Substitutions in a minibinder against a Cohnella DUF1292 protein

The surface we are looking at is a sheet with an exposed edge and, beside it, a helix rich in acidic side chains. It belongs to a DUF1292 domain-containing protein from Cohnella. A 90-residue minibinder lays its first helix across the sheet and pairs its fourth strand with the edge.

The target sequence is: MKVHIISAKMTHDEETGYVGQIQFEVEQHKQPYEVTIQSDNGRNNWSYALNFGSQSGSEEEIQAVDERLEEDDAFFEQFVIAANNSLKASD

The starting binder is: GVKSSVVYKDKNGNNVLEAITKSGREIKIIAESPYVDEKQMRTVLLPALIKLPEDSLPIVKIKSEEGSRKFRVTKDKNGVYIIRELPPNQ

All structures and outcomes here are predictions from a model, and none has been measured. Each design changes the binder of the running best and is compared with it.

We begin with A48Y, which is predicted to weaken binding greatly. Ala48, in the binder's helix, makes a backbone hydrogen bond to target Asn51. With tyrosine, the complex cannot be placed reliably, so we can only suspect that the ring is too big.

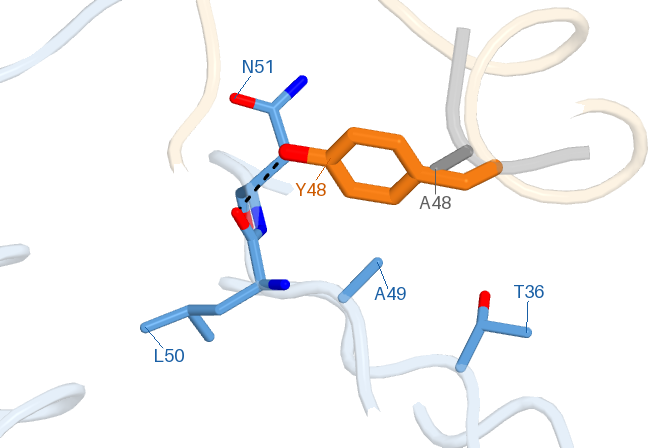
A48Y near target Ala49 and Asn51, with the old side chain gray, the new one orange and target residues blue. In every panel, a dashed line is a polar contact in that particular model; the description keeps to bonds found in a majority of the models.

K61R is predicted to strengthen binding, and it becomes the running best. Lysine on the binder's fourth strand already pairs its backbone with target Tyr48 and rests against that residue. Arginine keeps both contacts, adding a hydrogen bond to Tyr48 and salt bridges to target Asp66 and Glu70. Its broad, charged tip seems well suited to serving several partners. Glu70 also trades its contacts with binder Lys70 for a hydrogen bond from binder Ser68.

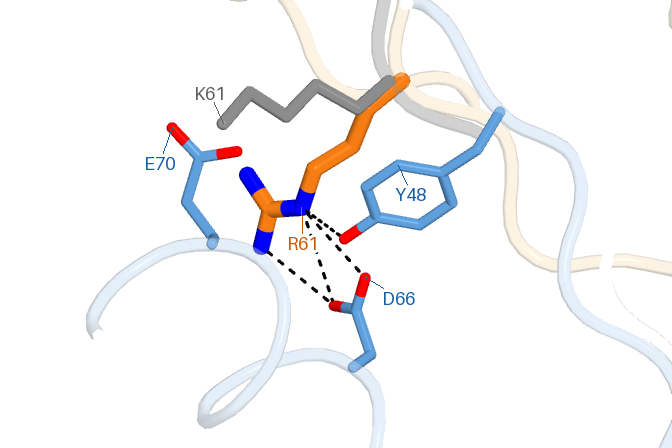
K61R with target Tyr48, Asp66 and Glu70.

With V44S+S56F, predicted binding is much weaker. Valine in the binder's helix sits against target Gln38, Tyr48 and Ala49, whereas serine only grazes the sheet. The new loop phenylalanine reaches target Asn51, Phe52 and Ile62. Losing the valine's packing may outweigh that gain, but the two effects are not separated.

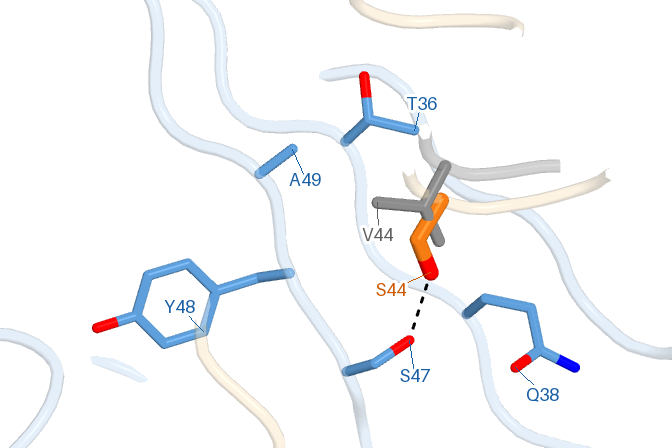
V44S against target Gln38, Tyr48 and Ala49.

L52A is predicted to be beneficial, so we carry it forward. Leucine and alanine in this binder loop both touch target Asn51, and binder Pro53 now gains contact with target Phe52. Perhaps the smaller side chain lets the loop settle more comfortably.

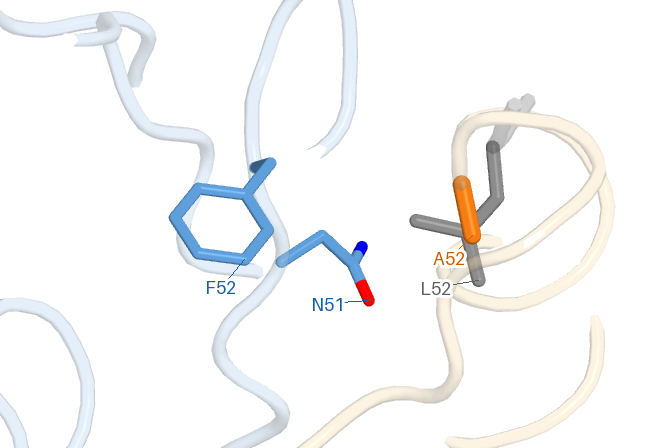
L52A beside target Asn51 and Phe52.

The A48V design is expected to be a weaker binder. Valine touches target Ala49, but the backbone hydrogen bond to target Asn51 goes, as does the salt bridge from binder Lys51 to target Glu34. Even this modest extra bulk may shift the helix.

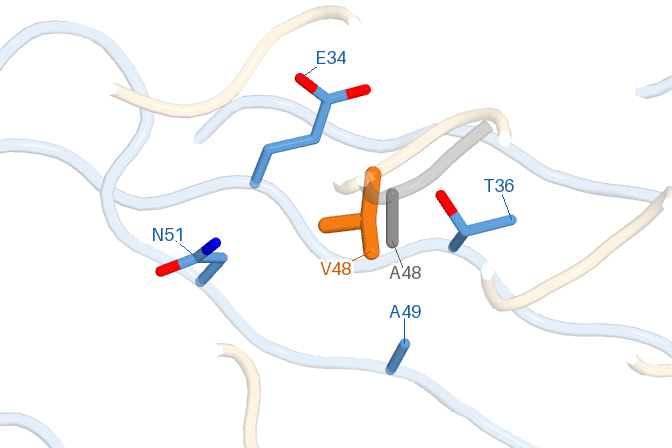
A48V with target Glu34, Ala49 and Asn51.

P53L+K70R is inferior by the score. Leucine keeps the proline's contacts with target Phe52, Ser54 and Gln55. On the binder's fifth strand, arginine gives up the lysine's hydrogen bond to target Gln63 and salt bridge to target Asp66. That loss is a plausible cause, though removing proline could also loosen the loop.

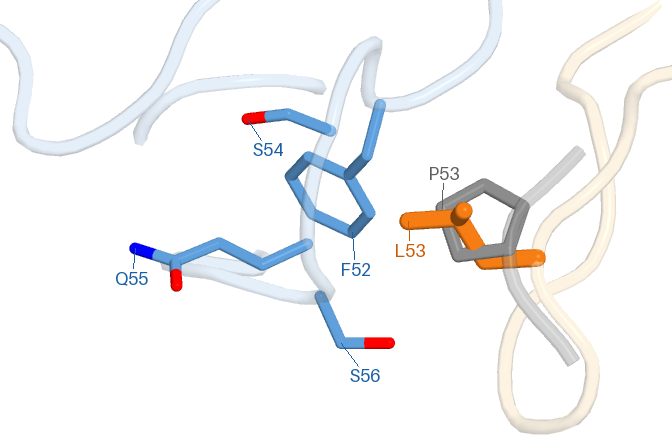
P53L beside target Phe52, Ser54 and Gln55.

P53Q+P58H is predicted to be strongly deleterious. Glutamine retains target Gln55 but lets go of Phe52 and Ser54. Histidine gains contacts, pairing its backbone with target Leu50, touching Phe52 and Ile62, and hydrogen bonding to Glu59. These contacts hardly explain so large a drop. Removing two prolines may cost the loop its stiffness.

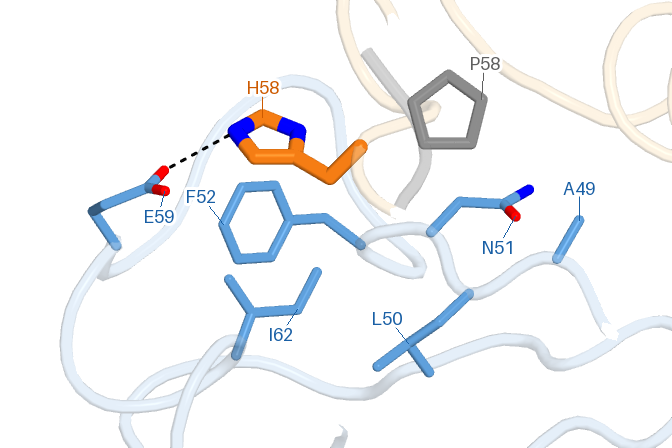
P58H with target Leu50, Phe52, Glu59 and Ile62.

For A48H, predicted binding is weaker. Histidine spreads over target Glu34, Val35, Thr36, Ala49 and Asn51 and hydrogen bonds to Thr36, but the alanine's backbone bond to Asn51 disappears. Taken with tyrosine and valine, this suggests that a close approach of the helix matters more here than added contact.

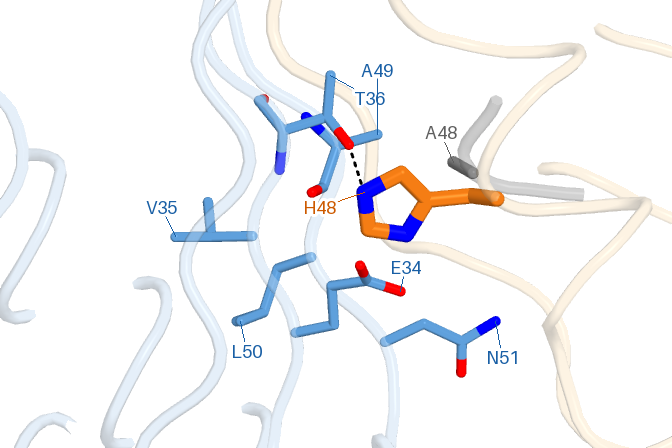
A48H among target Glu34, Thr36, Ala49 and Asn51.

P58L is predicted to be neutral, and proline stays. Leucine leans on target Asn51, which proline only brushes, while binder Asp55 loses its hydrogen bond to target Ser56. The gains and losses in this loop may simply cancel.

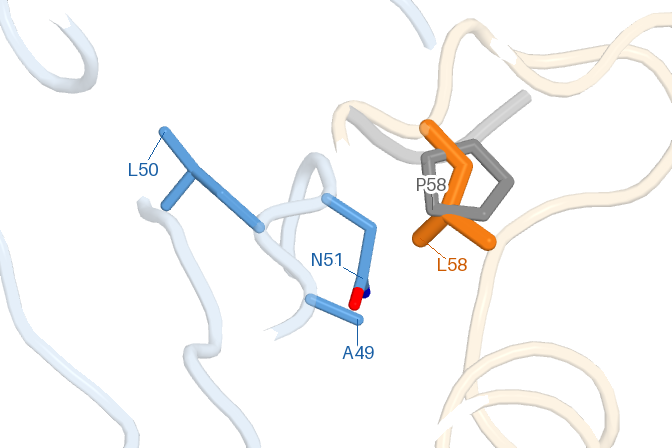
P58L near target Ala49, Leu50 and Asn51.

With R61P, we expect a far weaker binder. Arginine ties the binder's strand to target Tyr48, Asp66 and Glu70, and the proline version yields no trustworthy arrangement. Proline has neither a positive charge nor an amide hydrogen, so it probably disrupts both the salt bridging and the strand pairing.

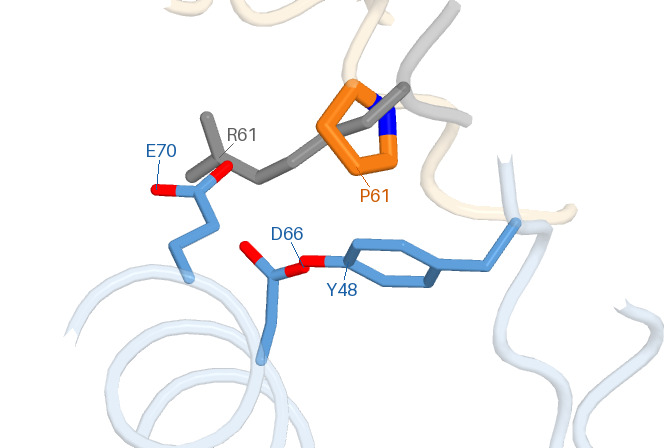
R61P with target Tyr48, Asp66 and Glu70.

E66K leaves predicted binding about the same and is not kept. Neither side chain in this binder loop makes a lasting contact with the target, which may be why reversing the charge matters so little.

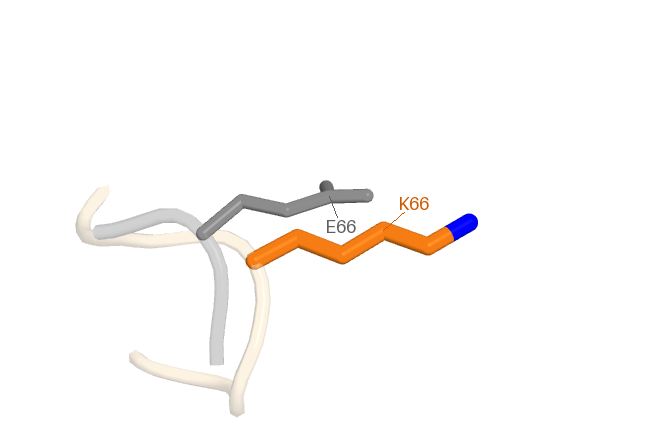
E66K, with no target residue close enough to draw.

Q40Y+V60L is superior by the score, and both substitutions join the running best. In the binder's helix, glutamine hydrogen bonds to target Gln38. Tyrosine instead lies against target Ser47 and Tyr48 and bonds to the backbone of Tyr48. On the binder's strand, leucine touches target Ala49 just as valine does. Tyrosine makes the more visible change, but we cannot credit either substitution alone.

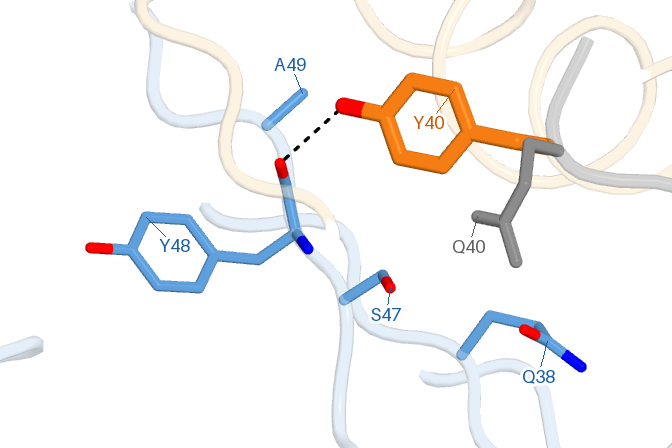
Q40Y with target Gln38, Ser47 and Tyr48.

E65D is expected to bind about equally well, and glutamate stays. The shorter aspartate hydrogen bonds to target Asn45, which glutamate scarcely reaches. A bond between two loops may gain little over bonding to water.

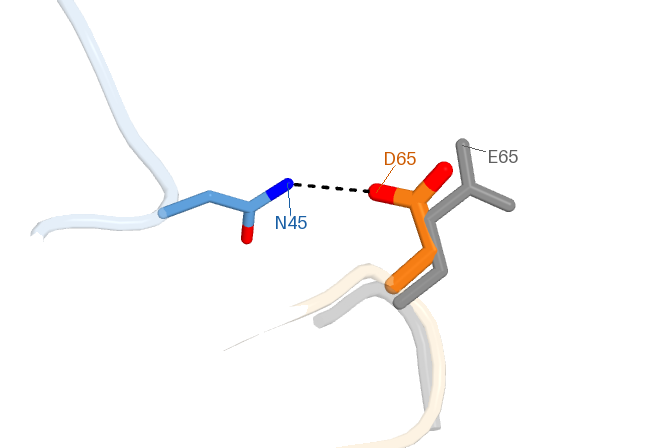
E65D beside target Asn45.

V44F is predicted to weaken binding sharply. Phenylalanine keeps the valine's contacts with target Thr36, Gln38, Tyr48 and Ala49 and adds Ile37. However, binder Tyr40, one helical turn away, loses its hold on target Ser47 and Tyr48. The large ring appears to displace its neighbour.

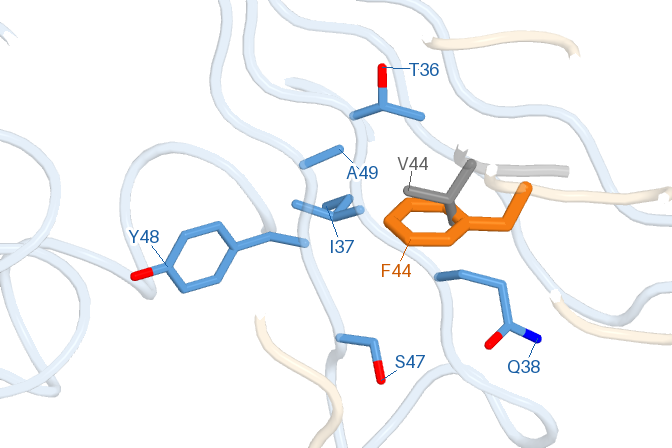
V44F against target Thr36, Ile37, Gln38 and Tyr48.

With S56H, predicted binding is stronger, and this becomes the running best. Serine in the binder's loop touches target Phe52. Histidine keeps that contact, reaches target Ile62 and hydrogen bonds to target Glu59. A ring with polar nitrogens seems to suit a site where hydrophobic residues adjoin an acid.

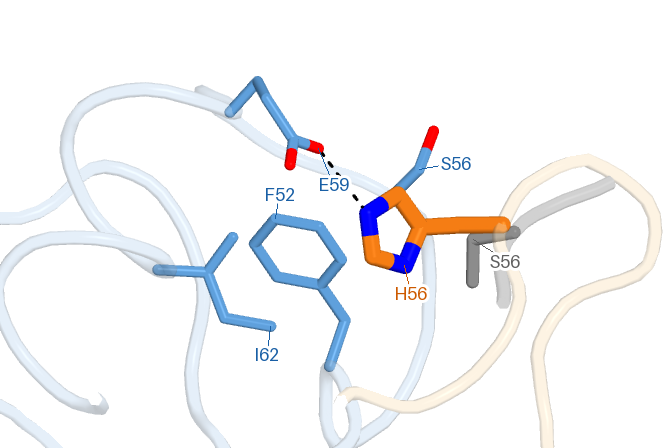
S56H with target Phe52, Glu59 and Ile62.

V44L is predicted to be deleterious. Leucine picks up target Ile37 and Ser47 but loses Ala49, and binder Tyr40 again parts from target Tyr48. Alongside serine and phenylalanine, this points to a site that needs hydrophobic packing but has little room beyond valine.

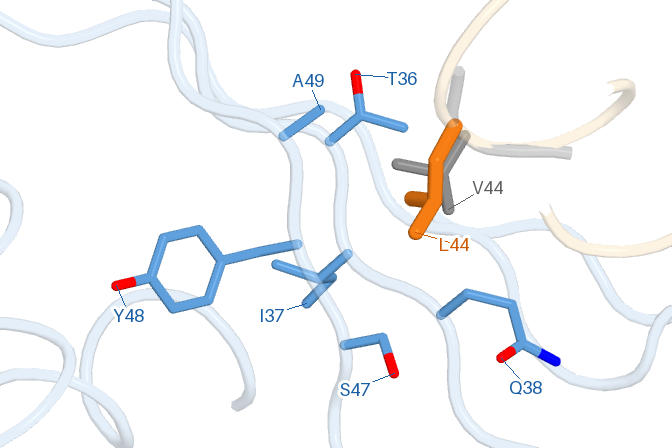
V44L against target Ile37, Ser47, Tyr48 and Ala49.

The K70H design is inferior by the score. Lysine engages target Gln63 and Asp66, while histidine touches and hydrogen bonds to target Glu70 instead. Binder Arg61 also loses its extra hydrogen bond to target Tyr48. Being shorter and mostly uncharged, histidine is probably a poor replacement in the salt bridge.

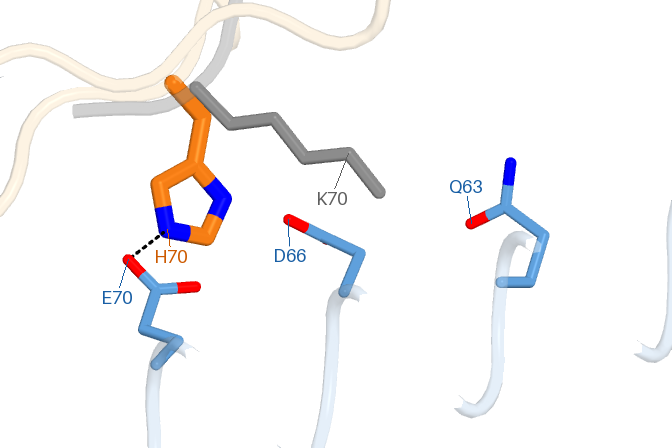
K70H with target Gln63, Asp66 and Glu70.

The best design overall carries Q40Y+L52A+S56H+V60L+K61R. It is expected to be a much stronger binder than the start, and its interface is modelled with confidence.

Its sequence is: GVKSSVVYKDKNGNNVLEAITKSGREIKIIAESPYVDEKYMRTVLLPALIKAPEDHLPILRIKSEEGSRKFRVTKDKNGVYIIRELPPNQ

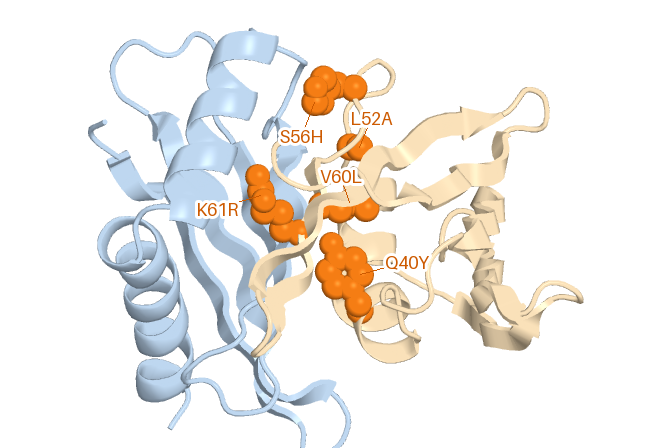
The whole final complex, with the target pale blue, the binder pale orange and side chains that differ from the start as orange spheres.

So what does this target want? Across its sheet, the predictions favor a closely fitting binder helix, with a compact hydrophobic Val44 and a small Ala48. On either side, binder Lys39 and Lys51 meet target Asp40 and Glu34. Binder Tyr40 and Leu60 are favored as a pair.

Along the sheet's edge, the predictions favor backbone pairing from binder Ile59 and Arg61 to target Leu50 and Tyr48, with binder Arg61 and Lys70 offering positive charge to the acidic helix. In the binder's connecting loop, they favor a small residue at 52 and a polar ring at 56, and both designs that replace Pro53 fare worse, though each carries a second substitution.

The changes to avoid, by these predictions, are extra bulk at binder positions 44 and 48, proline at 61, and loss of the salt bridge from Lys70. An added contact is no guarantee of stronger predicted binding, especially when it costs a neighbouring residue its own.